# Mutations in a minibinder against HypA

The binder covered a patch of the hydrogenase maturation factor HypA from Actinomycetota made up of an exposed strand, the glutamate just beyond it, and arginines on a neighbouring helix and loop. All structures and effects reported here came from computational prediction, and none was measured.

Target sequence: MHEIGLCEPFVEAIERRAAGRRVTAVRMRIGVLHRVVEPSLEQAFALVSAGTVAEGAAVELVTVPARAACPACGWQDETAEPVALCPACGASGTELIGGDELVLESITVAENGTPGASGTPREEVSSDVSGDSR

Starting minibinder, 84 residues: SRRYYIEIEVFIDPNGRLQLSYSSELPEKGLIDSEMIDIMFQLRRGEISVEEFRRRIEEYENYRVVSVRRDEDGNVYIRLIYEQ

Modelled complex:
Amino acid sequence: MHEIGLCEPFVEAIERRAAGRRVTAVRMRIGVLHRVVEPSLEQAFALVSAGTVAEGAAVELVTVPARAACPACGWQDETAEPVALCPACGASGTELIGGDELVLESITVAENGTPGASGTPREEVSSDVSGDSR
Amino acid sequence: SRRYYIEIEVFIDPNGRLQLSYSSELPEKGLIDSEMIDIMFQLRRGEISVEEFRRRIEEYENYRVVSVRRDEDGNVYIRLIYEQ
């Protein structure tokens, strides 16, 4: 689906930056024109990242606004969608500036999150042993 | 001509969380390998000096250490440039 397709290149980039380490958090800057909402992004990310070093990472979405600009009269404003006619002068030909970004701003790894796991195995908490317990 | 200029910001808190921030857009190469991350943790732990850190990172081709800073809370801030 739309968010799943967006998450695939993000997870690939996360894997490249992680250098084999577990990732605990990611911050994504996504232009408003992609129409992504954080709950849907989080669900898609959980699906795409399963089995990767990014599985279980906290996702922070930063929505990047767009601007519409009229070259005829100089009107500008923030927008979440294309503007067909300038609201100030009625001219067609408004331009969109920004709003289509797809940027992996940062990833976070932990010192003890390396593939070589801490040296002391921790006994499973009951939630992991019996399927339905948390 | 294809030229890469990428600024890389590294933030390390006193609990050993390391955040990597890049100036480039998707998709991109992973530019920081596991050895470099270990060197960054060694710096945070005080096991190597800033000058030793700079020498080891700059042994990698195309890397330059722009700055290293610590704050009063024990956070470490590193700025690198990768330029090819």

Target residues are labelled as such throughout, and all others belong to the binder. At the start, the binder's second strand paired with the target's strand through backbone hydrogen bonds from G16, L18 and L20 to target E111, V109 and I107, respectively. On the binder's first helix, S34, I37 and D38 met target R21, while F41, R44 and R45 met target E111. Each round mutated the working design, meaning the best design up to that point, and was compared with it.

## Round 1: G30W/S34K

Judged against the starting design, the G30W/S34K variant's predicted hold on the target was far looser. In the loop, W30 lay against target R16, which glycine had only grazed. On the helix, K34 replaced serine's hydrogen bonds to target R21 with a positive charge close to that arginine, and the binder shifted. Repulsion was a plausible cause, although the tryptophan may have contributed.

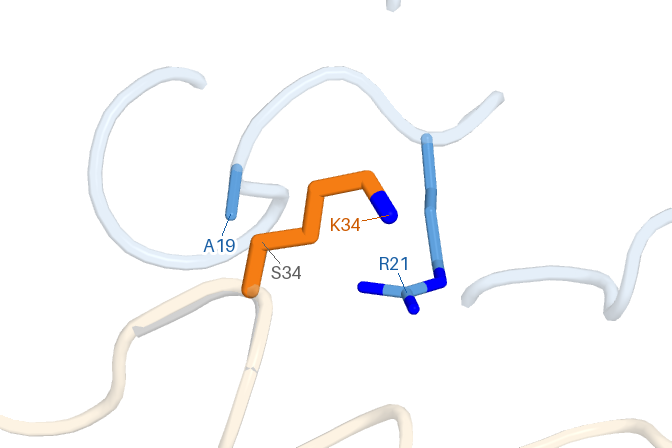
S34K near target A19 and R21, with the old binder laid onto the new pose, the old side chain gray, the new one orange and target residues blue. In every panel, a dashed line is a polar contact in that particular model; some don't hold up in repeat predictions, and the text doesn't count them.

## Round 2: Y22D/E28Y

Per the model, Y22D/E28Y probably lowered affinity. Strand residue 22 exchanged packing against target R17 for a salt bridge to it. Loop residue 28 lost its backbone hydrogen bond to target R16 and instead rested on target A13 and R17. The new charge pair and packing apparently did not make up for what was disturbed.

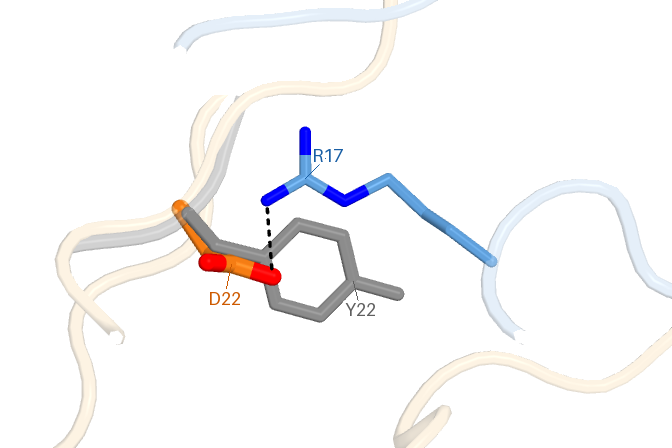
Y22D beside target R17.

## Round 3: D38Q/F41R

D38Q/F41R greatly weakened predicted binding, and the variant could not be placed reliably on the target. On the helix, D38 had formed a salt bridge with target R21, and F41 had lain against target E111. Losing either the charge pair or the aromatic surface could have been responsible.

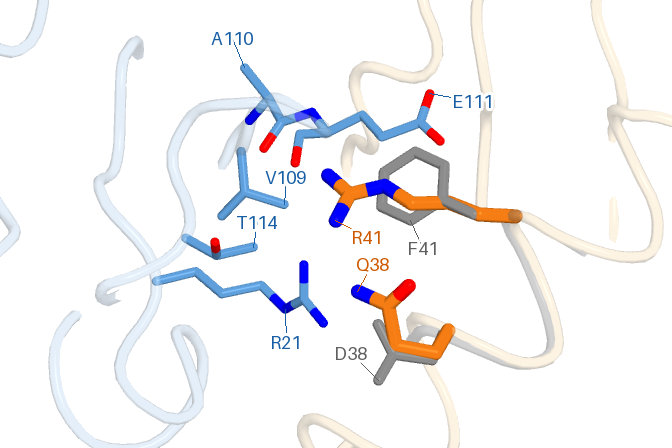
D38Q/F41R laid onto the earlier pose, near target R21, V109, A110 and E111.

## Round 4: L18A/Q19E

L18A/Q19E merited a look, because it improved predicted binding. A18 kept the backbone hydrogen bond to target V109 but gave up leucine's packing there. E19 retained contact with target S106, adding a hydrogen bond to it and a salt bridge to target R27. As the binder shifted, L20 reached target V109 and F41 reached target A110. The new polar contacts offered a likely explanation, though neither mutation was tested alone. This variant became the working design.

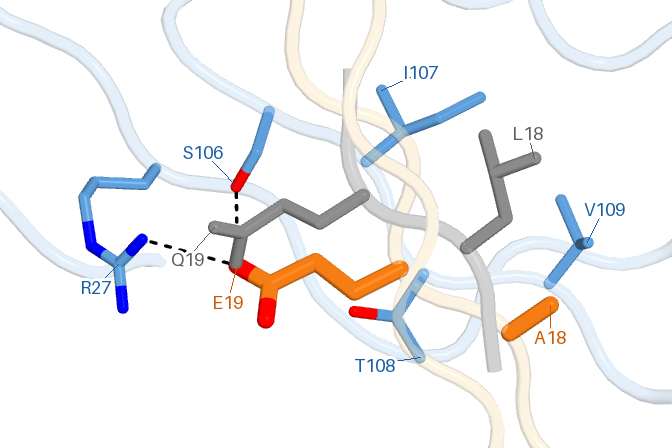
L18A/Q19E with target R27, S106 and V109.

## Round 5: Y22E/E35N

With Y22E/E35N introduced, binding was predicted to stay about the same. E22 traded tyrosine's packing on target R17 for a salt bridge and a backbone hydrogen bond, and also paired with the backbone of target I107. Helix position 35 made no lasting contact in either form. The strand pairing slid, moving A18 from target V109 to target E111, and E19 lost its bridge to target R27. Gains and losses may have cancelled, and the mutations were not kept.

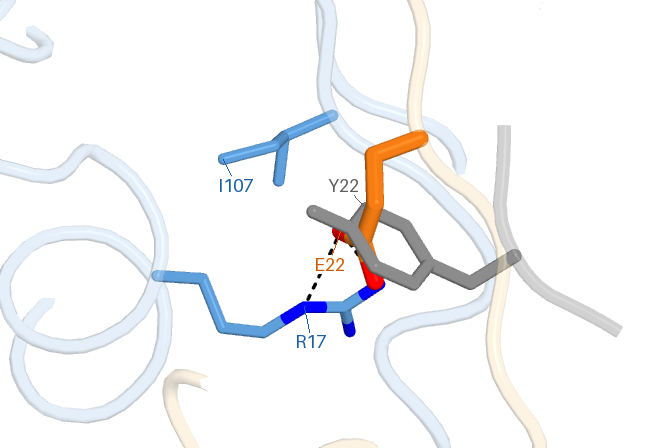
Y22E with target R17 and I107, the old binder laid onto the new pose.

## Round 6: R17K/E19H

Relative to the working design, the R17K/E19H variant's modelled grip was looser. K17 settled against target T108 and A110, whereas the binder's arginine had only skimmed the surface. H19 hydrogen-bonded to target T108 in place of glutamate's links to target R27 and S106. Histidine carries no negative charge, so the missing salt bridge may have mattered.

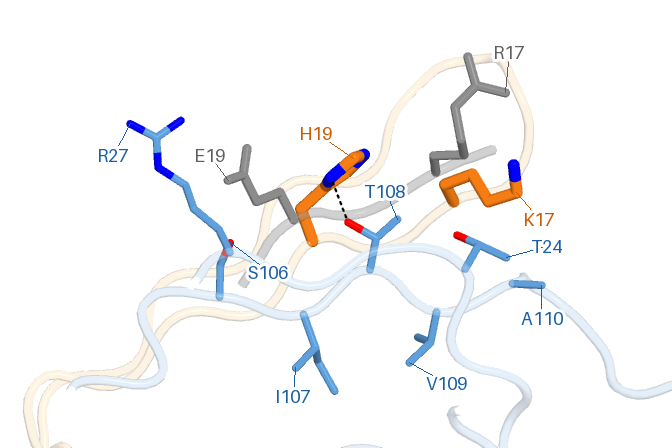
R17K/E19H with target R27, S106, T108 and A110.

## Round 7: E19Q/L20Y

According to the model, E19Q/L20Y probably reduced affinity by a wide margin. Q19 still touched target S106 but lost the hydrogen bond to it and the salt bridge to target R27. Y20 preserved backbone pairing with target I107 and contact with target V109, yet no longer packed against the isoleucine. Both the lost charge and the bulkier ring were possible causes.

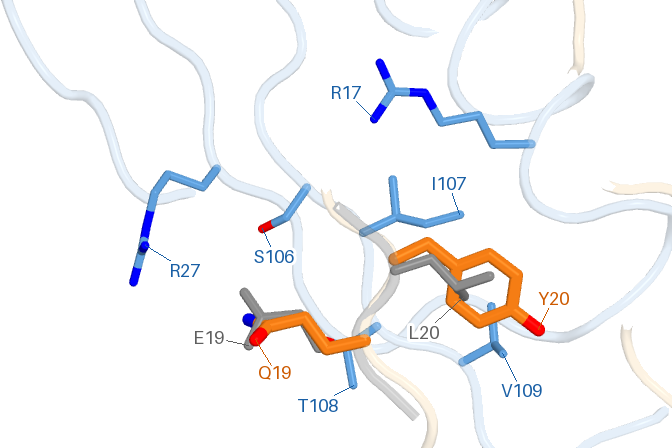
E19Q/L20Y with target R27, S106, I107 and V109.

## Round 8: G16N/E19G

G16N/E19G sharply weakened computed binding. N16 lost glycine's backbone hydrogen bond to target E111, and G19 had no side chain to reach target R27 or S106. The backbone bonds from A18 and L20 to target V109 and I107 also disappeared. Glycine in mid-strand often destabilizes a sheet, which may have helped undo the pairing.

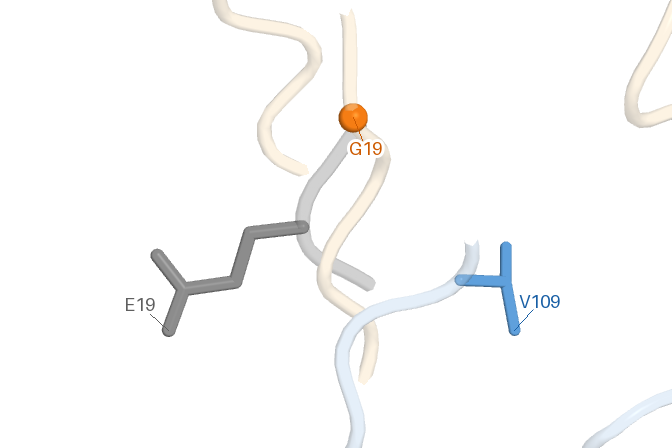
E19G near target V109, the old binder laid onto the new pose.

## Round 9: E25L/L26D

E25L/L26D was of interest because it did not appreciably move predicted binding. L25 nestled against target R17 and L104, where glutamate had made little contact, and D26 replaced leucine's packing on target R17 with a backbone hydrogen bond. E28 lost its bond to target R16. This loop seemed to tolerate rearrangement, and the working design was left as it was.

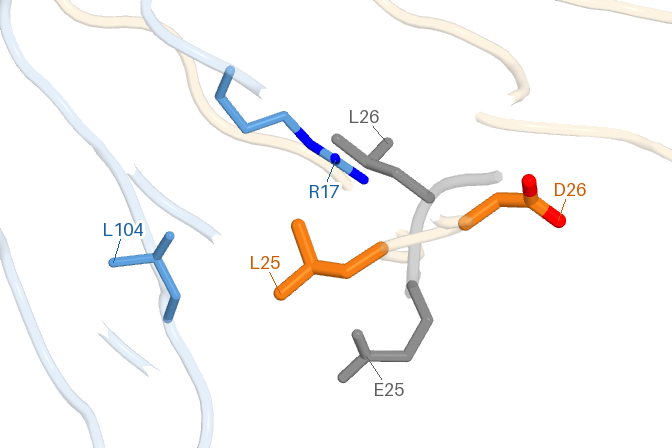
E25L/L26D with target R17 and L104, the old binder laid onto the new pose.

## Round 10: E28I/S34E

Introducing E28I/S34E was predicted to weaken binding. I28 lost the backbone hydrogen bond to target R16 and found no steady replacement. E34 only brushed target R21, to which serine had hydrogen-bonded. Despite its complementary charge, glutamate formed no salt bridge, suggesting that a short polar side chain suited this position better.

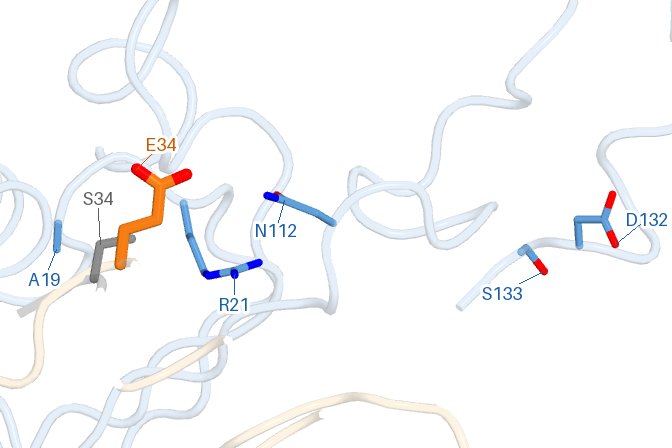
S34E near target A19, R21 and N112.

## Round 11: G16Y/S34E

Compared with the working design, the G16Y/S34E variant's predicted hold was much looser, and no dependable binding arrangement emerged. G16 had paired with the backbone of target E111, and S34 had bonded to target R21. Because S34E had accompanied a smaller loss in round 10, crowding by tyrosine at the end of the paired strand was a reasonable suspect.

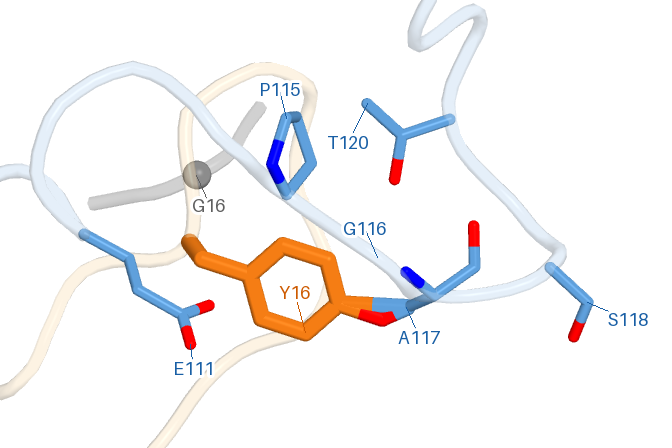
G16Y near target E111, P115 and G116.

## Round 12: E28K/F41I

The model indicated that E28K/F41I probably lowered affinity a great deal, leaving the binder's position uncertain. K28 put a positive charge on a residue that had bonded to target R16. I41 removed the flat ring that had covered target A110 and E111, substituting a branched side chain less suited to a helix. Either change could have accounted for the loss.

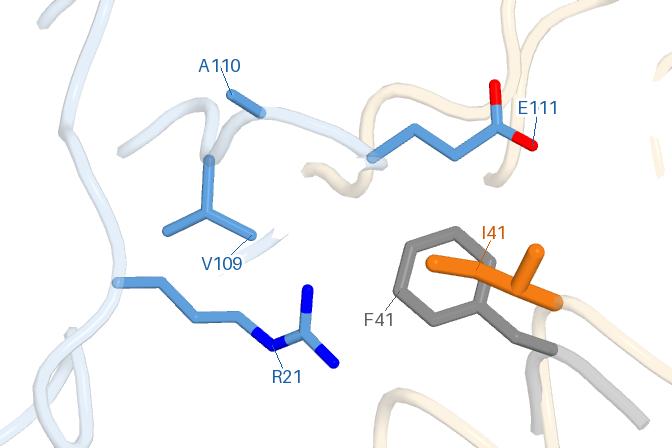
F41I with target R21, V109, A110 and E111.

## Round 13: I32L/I37E

I32L/I37E severely weakened predicted binding and yielded no trustworthy complex. Loop residue I32 had made only glancing contact with target R17 and A19, whereas I37 on the helix had rested against target R21. Placing a charge at a nonpolar packing site seemed more disruptive than exchanging isoleucine for leucine, but the effects were not separated.

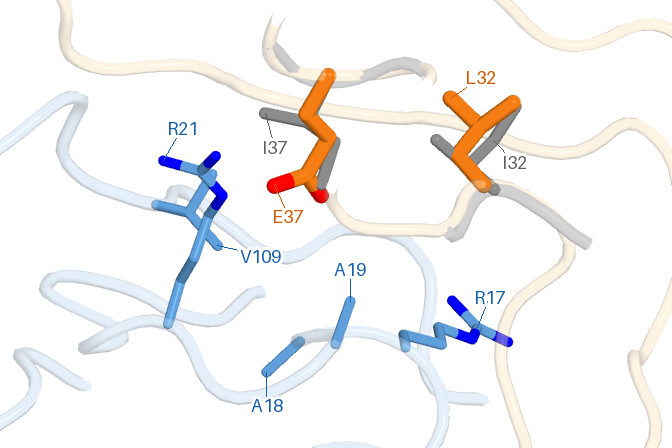
I32L/I37E laid onto the earlier pose, near target R17, A19, R21 and V109.

## Round 14: L26V/K29E

L26V/K29E deserved attention because it improved modelled binding. V26 gave up leucine's contact with target R17, and loop position 29 had no steady partner before or after. The binder shifted so that I37, rather than L20, lay against target V109, and E28 lost its bond to target R16. These contacts did not explain the gain, although a more negative loop might have suited the target's arginines. Both mutations were carried into the working design.

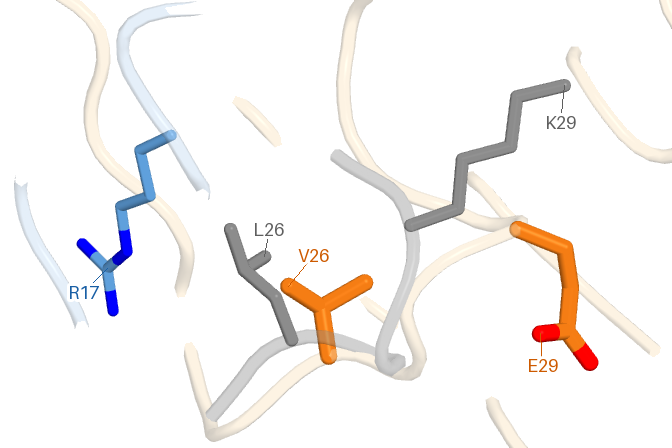
L26V/K29E near target R17.

## Round 15: I37Q/F41K

With I37Q/F41K in the binder, binding was expected to weaken drastically, and the model could not settle on a placement. I37 had contacted target R21 and V109, and F41 had covered target A110 and E111. Flexible polar side chains presumably failed to replace this hydrophobic helix face, even though lysine could in principle pair with the target's glutamate.

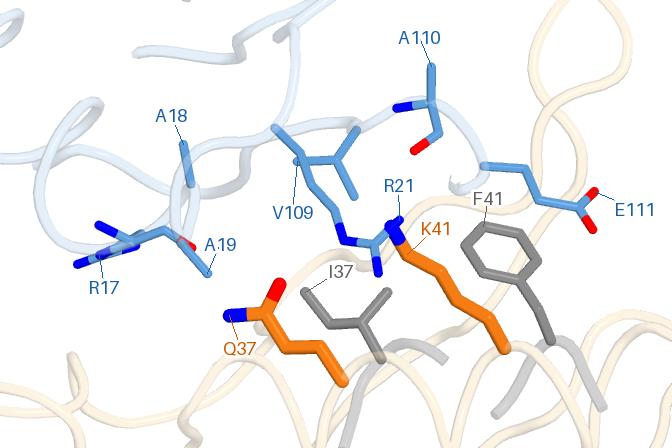
I37Q/F41K laid onto the earlier pose, near target R21, V109, A110 and E111.

## Round 16: R17T/Y22A

Set against the working design, the R17T/Y22A variant's computed hold was far looser. The binder's R17 had by now come to lie on target T24 and T108, but the shorter threonine scarcely reached the target. A22 gained a backbone hydrogen bond to target E105 while losing tyrosine's contact with target R17. Reduced side-chain packing at both ends of the strand may have outweighed that bond.

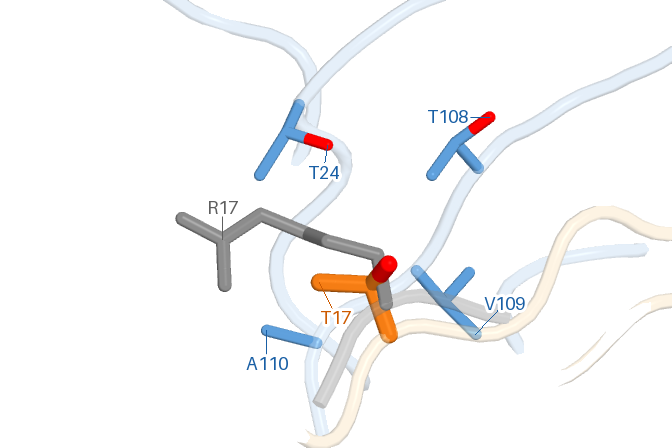
R17T with target T24, T108, V109 and A110.

## Round 17: Y22V/F41Y

Per the model, Y22V/F41Y probably caused a large drop in affinity. V22 left target R17 and paired with the backbone of target I107. Y41 hydrogen-bonded to the backbone of target V109 and E111 but no longer covered target A110. The strand slid, and E19 lost its bridge to target R27. A similar slide had been tolerated in round 5, so it did not explain the drop by itself.

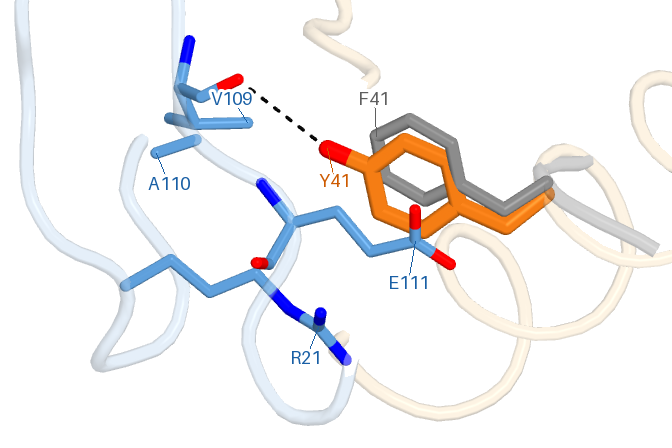
F41Y with target R21, V109, A110 and E111.

## Round 18: A18S/E19H

A18S/E19H greatly weakened predicted binding. H19 leaned on target T24, abandoning glutamate's contacts with target R27 and S106. The backbone pairing moved along, taking residue 18 from target V109 to target E111 and L20 from target I107 to target V109. This suggested that E19 had helped align the strands, although serine may also have played a part. The mutations were not kept.

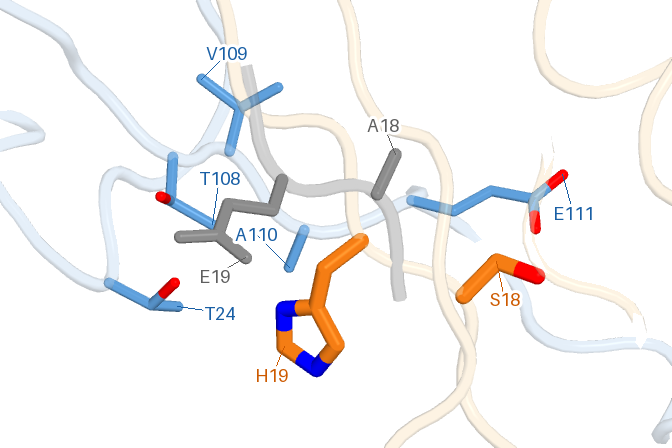
A18S/E19H with target T24, V109 and E111, the old binder laid onto the new pose.

## L18A/Q19E/L26V/K29E

The best design overall combined the mutations of rounds 4 and 14. It was predicted to bind far better than the starting design, and its interface was modelled with confidence.

Final sequence: SRRYYIEIEVFIDPNGRAELSYSSEVPEEGLIDSEMIDIMFQLRRGEISVEEFRRRIEEYENYRVVSVRRDEDGNVYIRLIYEQ

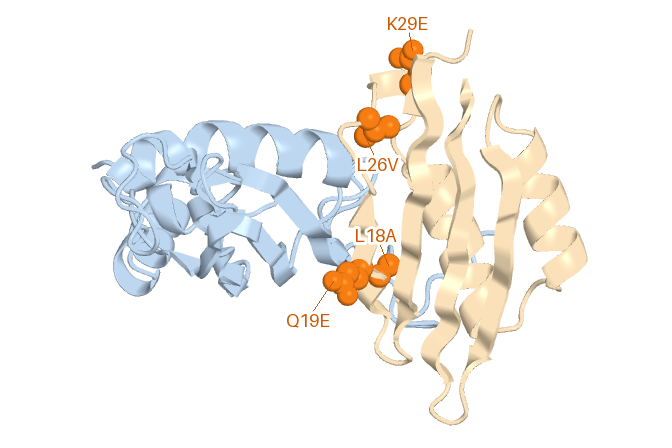
The final complex, with the target pale blue, the binder pale orange and the L18A/Q19E/L26V/K29E side chains as orange spheres.

## What the predictions favored in a HypA binder

Because mutations came in pairs, preferences at single positions remained inferences. The predictions favored a strand pairing G16, A18 and L20 with target E111, V109 and I107, with glutamate at position 19 to engage target R27 and S106. Every variant that replaced G16, E19 or L20 fared worse. Arginine at binder position 17 and tyrosine at 22 supplied packing, and glutamate was the only replacement at 22 that came without a loss.

On the helix, the favored face surrounded target R21 with a small hydrogen-bonding S34, a hydrophobic I37 and an acidic D38. F41 covered target A110 and E111, and R45, which was never mutated, formed a salt bridge to that glutamate. Loop positions 25, 26 and 29 allowed more freedom, including acidic residues. The changes to avoid were larger residues at 16, loss of the acid at 19, long charged side chains at 34, polar residues at 37, and replacement of the phenylalanine at 41.